A nanobody against a helical surface of a DUF7674 protein

The surface that the nanobody covers on its target, a DUF7674 domain-containing protein from Flavobacteriaceae, is built mostly from helices and mixes aliphatic and aromatic side chains with polar and charged ones. All structures here are computed, and each effect is judged by how a predictive model rates the interface, with nothing measured in a laboratory.

The target sequence is: MFLSLNIVCNMKIKKIDIIFQESEVEQVFQKLISDWNELTDFYNKEVKFDYEDPSDRLAYIDIADISRFIVDKKKLGQTENFETFFKNVEELMIFGDDYVKNLIVVGLFEGIQNIGGSEIDYYKSFDKWLKTNSLKAWKNLIDSWEGLDWKKTN

The starting nanobody is: QVQLVESGGGLVQAGGSLRLSCAASGYTFSLLSFGWFRQAPGKEREGVAAMRWIDGSTLYADSVKGRFTISRDKGKNTVYLQMDSLKPEDTATYYCAALYLTSDFGVKIQWGQGTQVTVSS

Folding the sequences together gives this model.
């Protein structure tokens, strides 16, 4: 099909349609868990809620559980599915609305960094899986929390 | 564009209390953290208290721990600084600041205009 790859001139790329929206949060979680059976089982058994009333609080609770799952896998060295997982994350950041982008960055990434803390190297050890937008957001979260003087108020 | 409106400063006797308010407006759902800084004449601006917006966790400067409390009204996008047991050393211009995520995944900081707190002996 005619895609961004066939735009061979230096012209601006057409705006990408928004596919992932706040009103359809279950589609976000389905994208996150896709192609990873253990995560899908965990989501269905431990995380999934009835989305008849999708509130911001429920989504942020749900995604914090995903953050914890990722941290646990990282600690155990069981990272064989991380490439596909973070590819799906990057697609959510490209095709998501502002709510979805915020859920990924402030929910998922901040969750992984906070839950992992000193027990994982979140400074560099995720870099090989992070793509353009996810790497930028990941590093900017670290800088926003550790690079400003309010953590160094002494 | 995020806008910050500060209020609550003034003159107070040592041992007294003040409550500062900072209301944010604009695109605040991308808010990462909210904080209070202060600057006395001839000194560098220093952090006083900060709150991570999503989970409400807080940080305080050692010089204000136990005396100052940062809090929020999430429904109004407002952050407060309750300042108790004030000392002359707390005299400064107090600024609120908001860190927020941009749609291109950058981080920006917005500063308030500042409010004067003067603590007399």
């Amino acid at each position: 099909m005619f895609l961004s790859l066939n735009i061979v001139c230096n012209m601006k790329i057409k705006k990408i349609d928004i596919i992932f929206q706040e009103s359809e949060v279950e589609q976000v979680f389905q994208k996150l868990i896709s192609d990873w059976n253990e995560l899908t089982d965990f989501y269905n058994k431990e995380v999934k809620f009835d989305y008849e009333d999708p509130s911001d609080r429920l989504a942020y609770i749900d995604i914090a559980d995903i953050s914890r799952f990722i941290v646990d896998k990282k600690k155990l060295g069981q990272t064989e599915n991380f490439e596909t997982f973070f590819k799906n994350v990057e697609e959510l950041m490209i095709f998501g609305d502002d709510y979805v982008k915020n859920l990924i960055v402030v929910g998922l990434f901040e969750g992984i960094q906070n839950i992992g803390g000193s027990e994982i190297d979140y400074y560099k050890s995720f870099d090989k899986w992070l793509k353009t937008n996810s790497l930028k957001a990941w590093k900017n979260l670290i800088d926003s929390w550790e690079g400003l003087d309010w953590k160094k108020t002494n | 564009q995020v806008q910050l409106v500060e209020s609550g400063g003034g003159l107070v006797q040592a041992g007294g209390s003040l409550r500062l308010s900072c209301a944010a407006s604009g695109y605040t759902f991308s808010l990462l953290s909210f904080g209070w800084f202060r600057q006395a004449p001839g000194k560098e601006r220093e952090g006083v208290a900060a709150m991570r917006w999503i989970d409400g966790s807080t940080l305080y400067a050692d010089s204000v721990k136990g005396r100052f409390t940062i809090s929020r009204d999430k429904g109004k996008n407002t952050v407060y600084l309750q300042m108790d047991s004030l000392k002359p050393e707390d005299t400064a211009t107090y600024y609120c600041a908001a860190l927020y995520l941009t749609s291109d995944f950058g981080v920006k900081i917005q500063w308030g205009q500042g409010t004067q707190v003067t603590v007399s002996s």

Residues are numbered sequentially along each chain, not by an antibody scheme. At the start, the binder's CDR1 loop touches the target's Asn102 and Trp150. CDR2 meets target residues Tyr60, Val106, Glu110, Asn114, Trp145 and Trp150, while CDR3 stretches from Met93, Lys101 and Val105 to the region between Asn133 and Trp150. Each trial alters binder residues in the working design, the best so far, and is compared with it.

The first trial changes Arg52 to Ser in CDR2 and Val107 to Leu in CDR3, and is predicted to diminish binding sharply. Arg52 normally forms a salt bridge with the target's Glu110, hydrogen-bonds to Asn114 and lies against Trp145, while Val107 rests on the target's Asn140 and Ser144. The variant has no reliable docking position. Serine lacks arginine's reach and charge, and leucine may crowd its site, but either could be responsible.

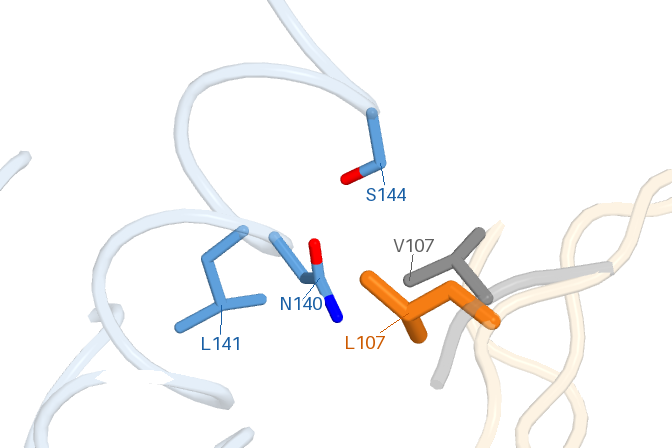
Val107 to Leu, laid onto the earlier pose near target Asn140, Leu141 and Ser144, with the old side chain gray, the new one orange and target residues blue. Here and below, any dashes link polar atoms that lie close in one sampled model; the text follows the consensus of the predictions, so the two can differ.

Changing Phe29 to Asn in CDR1 together with Arg52 to His is predicted to diminish binding greatly. Phe29 touches the target's Asn102 and hydrogen-bonds to it through the backbone; after the changes, the model cannot place the binder with confidence. Histidine is shorter than arginine and mostly uncharged, so it is a poor partner for the target's Glu110. Suspicion falls on position 52, shared with the previous trial, although it is not changed alone.

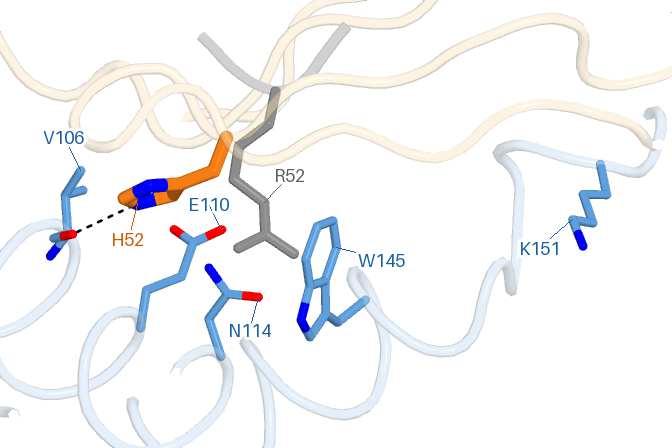
Arg52 to His, with target Glu110, Asn114 and Trp145.

The next trial, Ser30 to Ile in CDR1 with Asp104 to Gly in CDR3, brings a large predicted fall in binding. Ser30 only grazes the target's Asn102, whereas Asp104 holds the target's Lys136 by a salt bridge and a backbone hydrogen bond. No dependable complex emerges. Glycine removes the charge and may loosen the loop, a plausible cause, though the bulkier isoleucine could contribute.

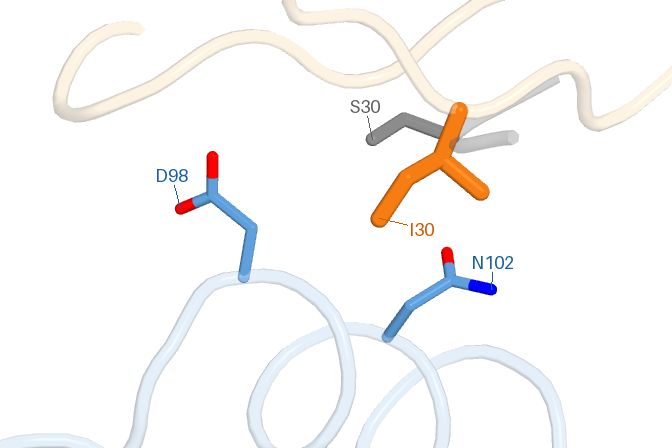
Ser30 to Ile, laid onto the earlier pose near target Asp98 and Asn102.

On its own, Phe105 to Trp in CDR3 is predicted to diminish binding severely. The phenylalanine nestles among the target's Met93, Lys101, Val105, Asn133 and Ala137, and its backbone hydrogen-bonds to Asn140. With tryptophan, the binder's placement becomes uncertain. The pocket appears to need a particular shape, which the larger ring may not fit.

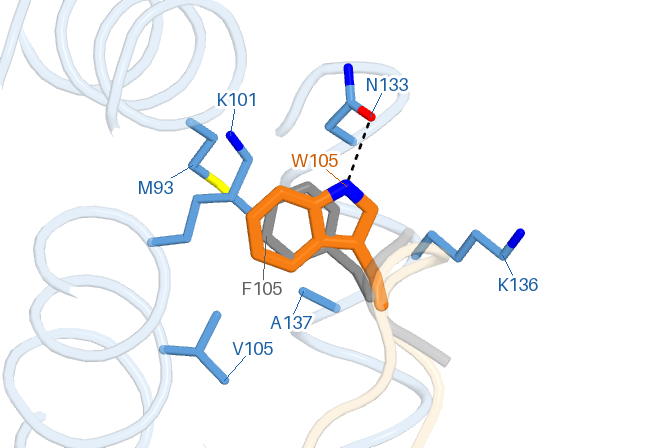
Phe105 to Trp, among target Met93, Lys101, Val105, Asn133 and Ala137.

Ile54 to Leu in CDR2, paired with Leu99 to Ile in CDR3, leaves predicted binding about the same. Position 54 keeps the target's Val106 but loses Tyr60, and position 99 keeps the target's Leu148 but loses Ser144 and Trp150. Elsewhere, the binder's Leu32 gains the target's Leu141, and its Leu59 gains Trp150. These swaps preserve size and hydrophobicity, and the gains may offset the losses. Neither is kept.

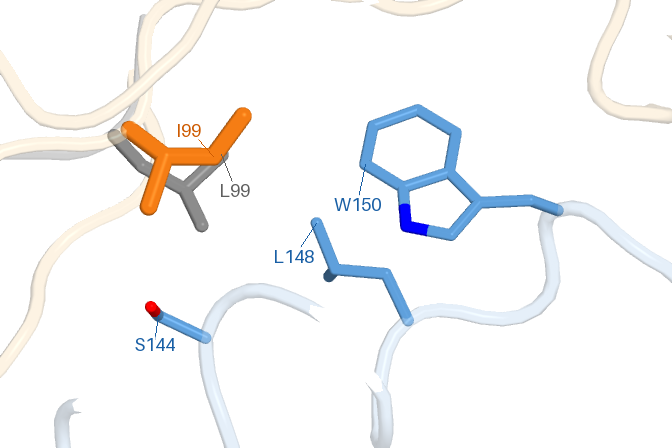
Leu99 to Ile, beside target Ser144, Leu148 and Trp150.

With Phe105 to His, the prediction is for greatly diminished binding. The seat between the target's Met93, Val105 and Ala137 gives way to an unresolved docking. Histidine is flat and aromatic, but it is smaller and more polar than phenylalanine, and probably suits these nonpolar neighbors poorly.

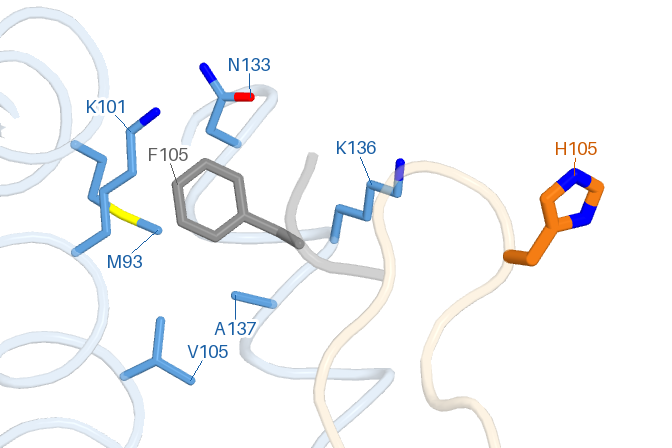
Phe105 to His, laid onto the earlier pose among target Met93, Lys101, Val105 and Ala137.

Two CDR3 changes, Leu101 to Ile and Phe105 to Leu, are together predicted to diminish binding steeply. Both original residues touch the target's Val105, and the variant yields no trustworthy arrangement. Retaining hydrophobicity is not enough here. Leucine may underfill the phenylalanine's pocket, though the altered branching at position 101 could also matter.

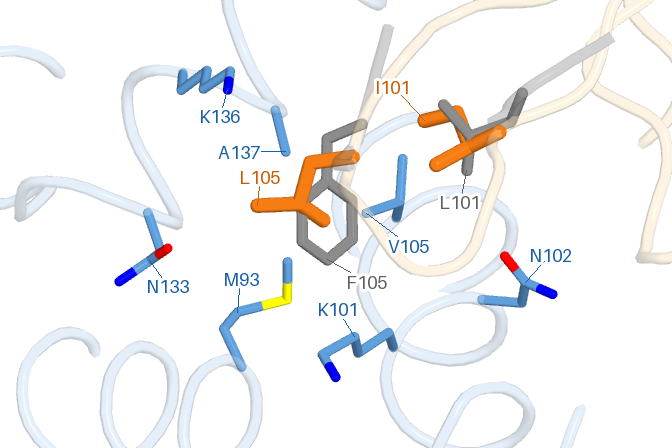
Phe105 to Leu and Leu101 to Ile, near target Met93, Lys101, Asn102, Val105 and Ala137.

Phe29 to Ala with Leu99 to Asn is predicted to boost binding. Ala29 gives up the hydrogen bond to the target's Asn102 and only brushes that residue, Tyr60 and Val106. Asn99 trades leucine's contacts with the target's Ser144, Leu148 and Trp150 for a hydrogen bond to the Ser144 backbone. The binder also shifts: its Leu32 reaches the target's Leu141, its Ser33 meets Trp145, and its Ser103 forms a backbone hydrogen bond with Lys101. The benefit may lie in this reseating and cannot be assigned to either change. Both enter the working design.

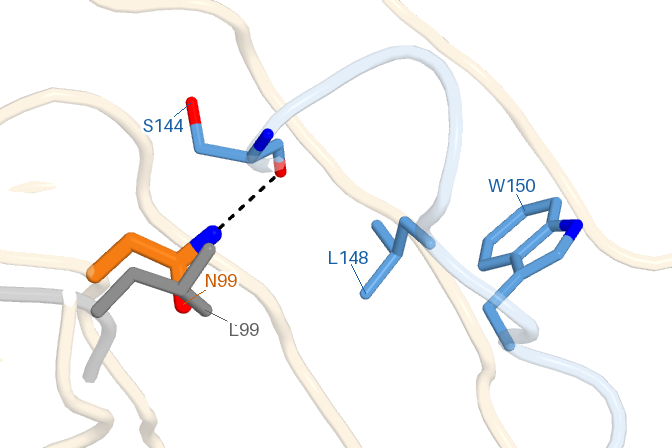
Leu99 to Asn, beside target Ser144, Leu148 and Trp150.

Changing Thr28 to Gly in CDR1 is predicted to diminish binding. Neither residue touches the target consistently, yet the binder's Tyr27 loses a hydrogen bond to the target's Asn102, and its Ala50 loses contact with Trp145. The effect seems indirect, perhaps because glycine's flexibility unsettles the loop that positions Tyr27. Threonine stays.

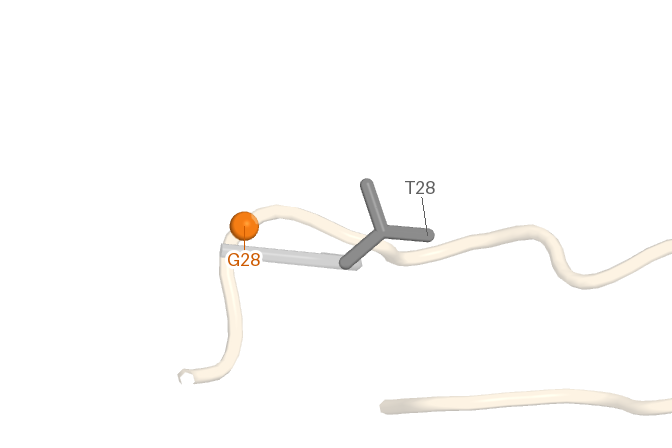
Thr28 to Gly, with the old binder laid onto the new pose and no target residue close enough to draw.

A trial of Leu101 to Ala and Asp104 to Asn is predicted to diminish binding heavily. Leu101 had covered the target's Val105 and Asp104 had paired with Lys136, but the variant finds no convincing position. Alanine removes most of a hydrophobic side chain, and asparagine keeps aspartate's size without its charge. Either loss could account for the result.

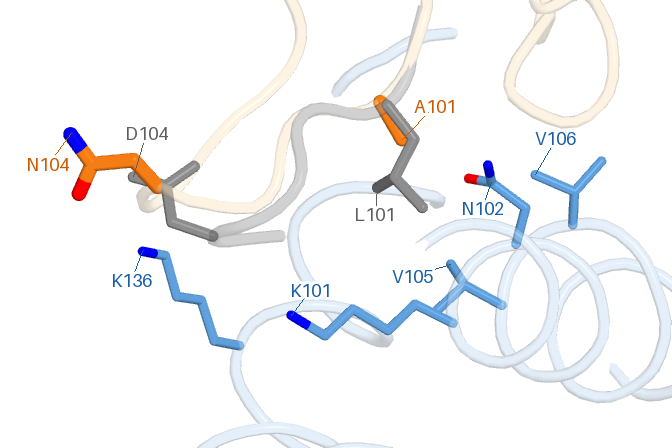
Leu101 to Ala and Asp104 to Asn, laid onto the earlier pose near target Val105 and Lys136.

Returning Ala29 to Phe while changing Asp55 to Arg in CDR2 makes little difference to predicted binding. Where alanine lightly touched the target, phenylalanine makes no lasting contact. Asp55 lay against the target's Asn114, and the longer arginine adds Glu110 and Gly111, though without a salt bridge. Meanwhile the binder's Tyr27 and Ser103 lose their hydrogen bonds to the target's Asn102 and Lys101, and its Ile54 parts from Glu110. Gains and losses may cancel, and neither change is carried forward.

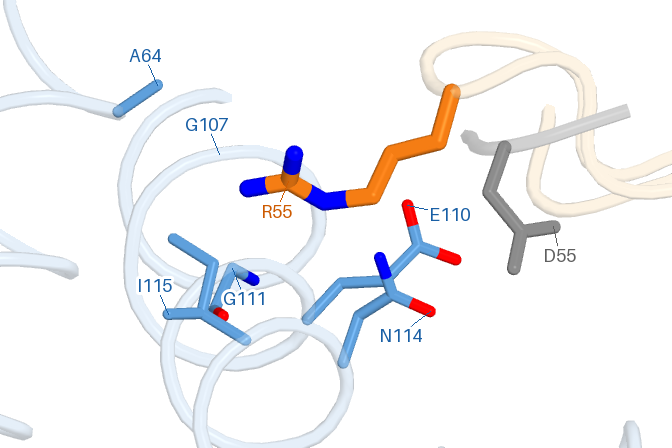
Asp55 to Arg, near target Glu110, Gly111 and Asn114.

The single change Ile54 to Ser is predicted to boost binding. In the working design, isoleucine merely leans on the target's Glu110. Serine keeps that contact and hydrogen-bonds to both Glu110 and Asn114, while the binder's Ser103 gains a hydrogen bond to the target's Asp98. A small hydroxyl seems to suit this polar patch better than a hydrocarbon, which cannot satisfy a carboxylate or an amide. Ser54 joins the working design.

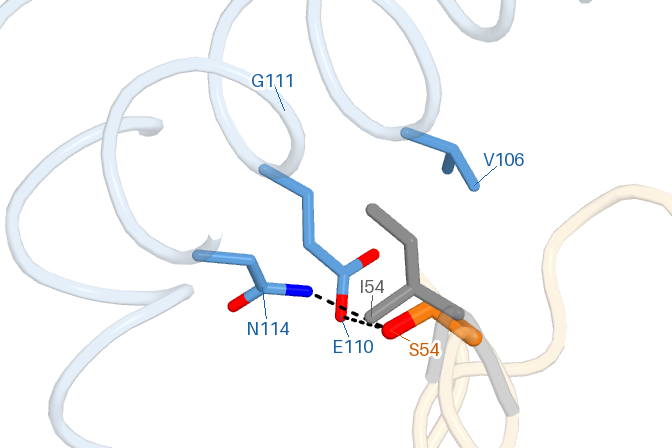
Ile54 to Ser, beside target Val106, Glu110 and Asn114.

For Phe105 to Asn, predicted binding is drastically diminished. The ring's contacts around the target's Met93, Val105 and Ala137 are replaced by no well-defined interface. A small polar amide presumably leaves the pocket unfilled. Together with the tryptophan, histidine and leucine variants, this suggests that the site selects for both shape and nonpolar character.

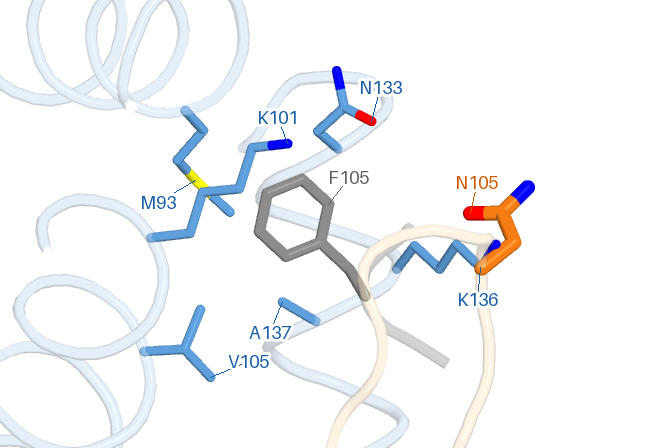
Phe105 to Asn, laid onto the earlier pose among target Met93, Lys101, Val105 and Ala137.

Leu32 to Tyr in CDR1, combined with Leu59 to Met in CDR2, is predicted to diminish binding by a wide margin. The leucines rest against the target's Leu141 and Trp145 respectively, and without them the docking is in doubt. Tyrosine may be too bulky for its space, or flexible methionine may fit the tryptophan less well; the trial does not separate them.

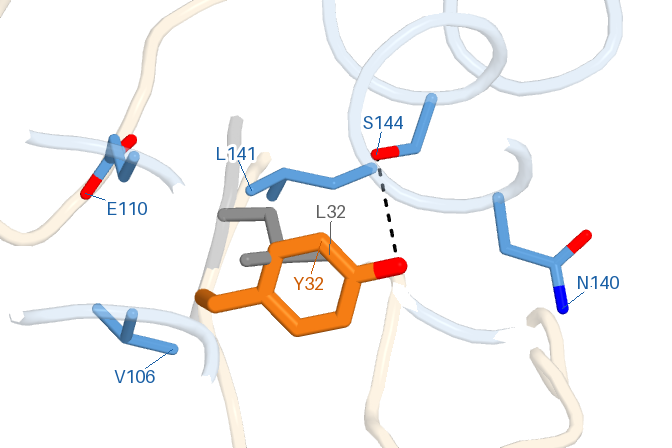
Leu32 to Tyr, near target Val106, Glu110, Leu141 and Ser144.

Reverting Asn99 to Leu leaves predicted binding essentially unchanged. The hydrogen bond to the backbone of the target's Ser144 becomes a simple contact with that residue, and the binder's Leu32 loses the target's Leu141. Neither interaction appears essential in this setting, which cautions against crediting Asn99 alone for the earlier gain. The working design retains asparagine.

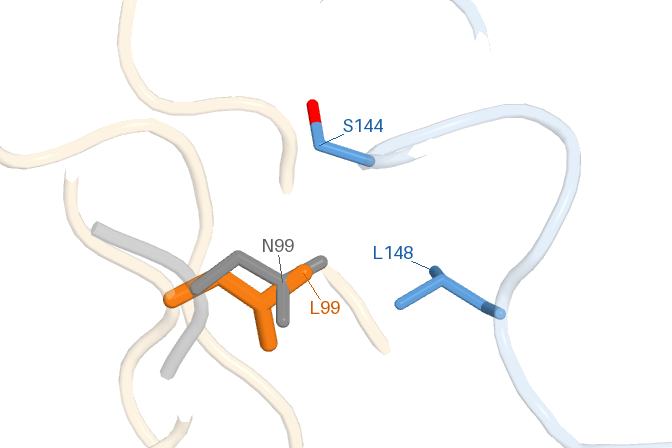
Asn99 to Leu, beside target Ser144 and Leu148.

Ser30 to Asn in CDR1 with Ala97 to Met in CDR3 is predicted to boost binding. Asn30 skims the target's Asn102 much as serine did. Ala97 has no persistent contact at this stage, and the longer methionine just reaches the target's Leu148. Such faint contacts do not explain the gain. Both changes are kept.

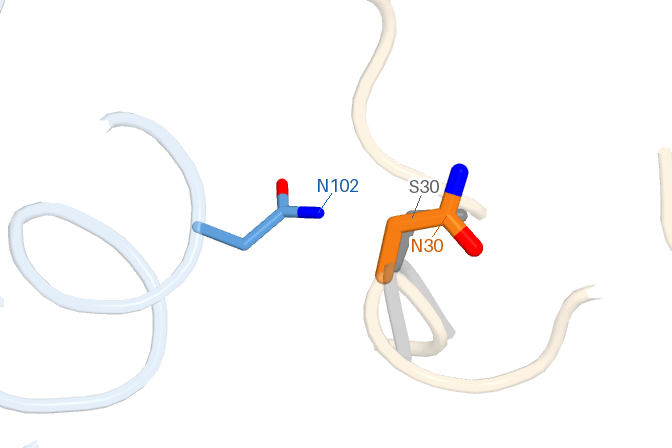
Ser30 to Asn, beside target Asn102.

This variant is the best overall, and is predicted to bind far better than the start, with a confidently modelled interface. It carries Phe29 to Ala, Ser30 to Asn, Ile54 to Ser, Ala97 to Met and Leu99 to Asn.

Its sequence is: QVQLVESGGGLVQAGGSLRLSCAASGYTANLLSFGWFRQAPGKEREGVAAMRWSDGSTLYADSVKGRFTISRDKGKNTVYLQMDSLKPEDTATYYCMANYLTSDFGVKIQWGQGTQVTVSS

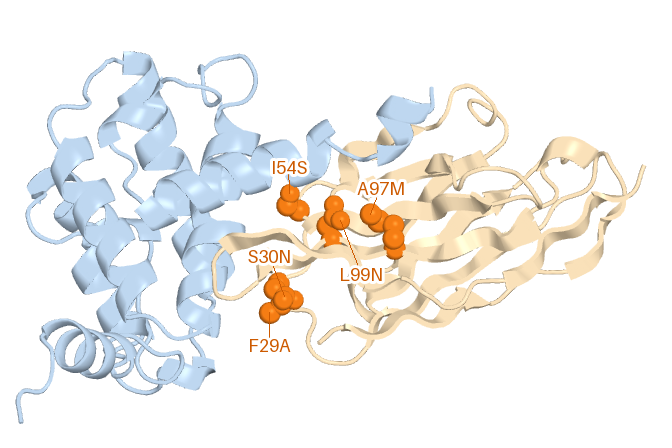
The final complex, with the target pale blue, the binder pale orange and side chains that differ from the start as orange spheres.

Above all, the predictions favor phenylalanine at binder position 105, in the pocket around the target's Met93, Val105 and Ala137; larger, smaller and more polar replacements are best avoided. They also favor a small hydrogen-bonding serine at 54, facing the target's Glu110 and Asn114, and threonine over glycine at 28, beside the Tyr27 that bonds to the target's Asn102.

On the weaker evidence of paired changes, they favor keeping the acidic Asp104 opposite the target's Lys136, and the hydrophobic Leu101, Leu32 and Leu59 against its Val105, Leu141 and tryptophans 145 and 150. The same holds for the binder's compact Val107 and for Arg52, although in the final model that arginine rests on the target's Trp145 without its initial salt bridge. Position 99 accepts leucine or asparagine, and Ala29, Asn30 and Met97 are favored only as members of pairs. The modelled target thus prefers a closely fitted CDR3 anchor, nonpolar cover for its hydrophobic residues, and polar partners along its polar edge.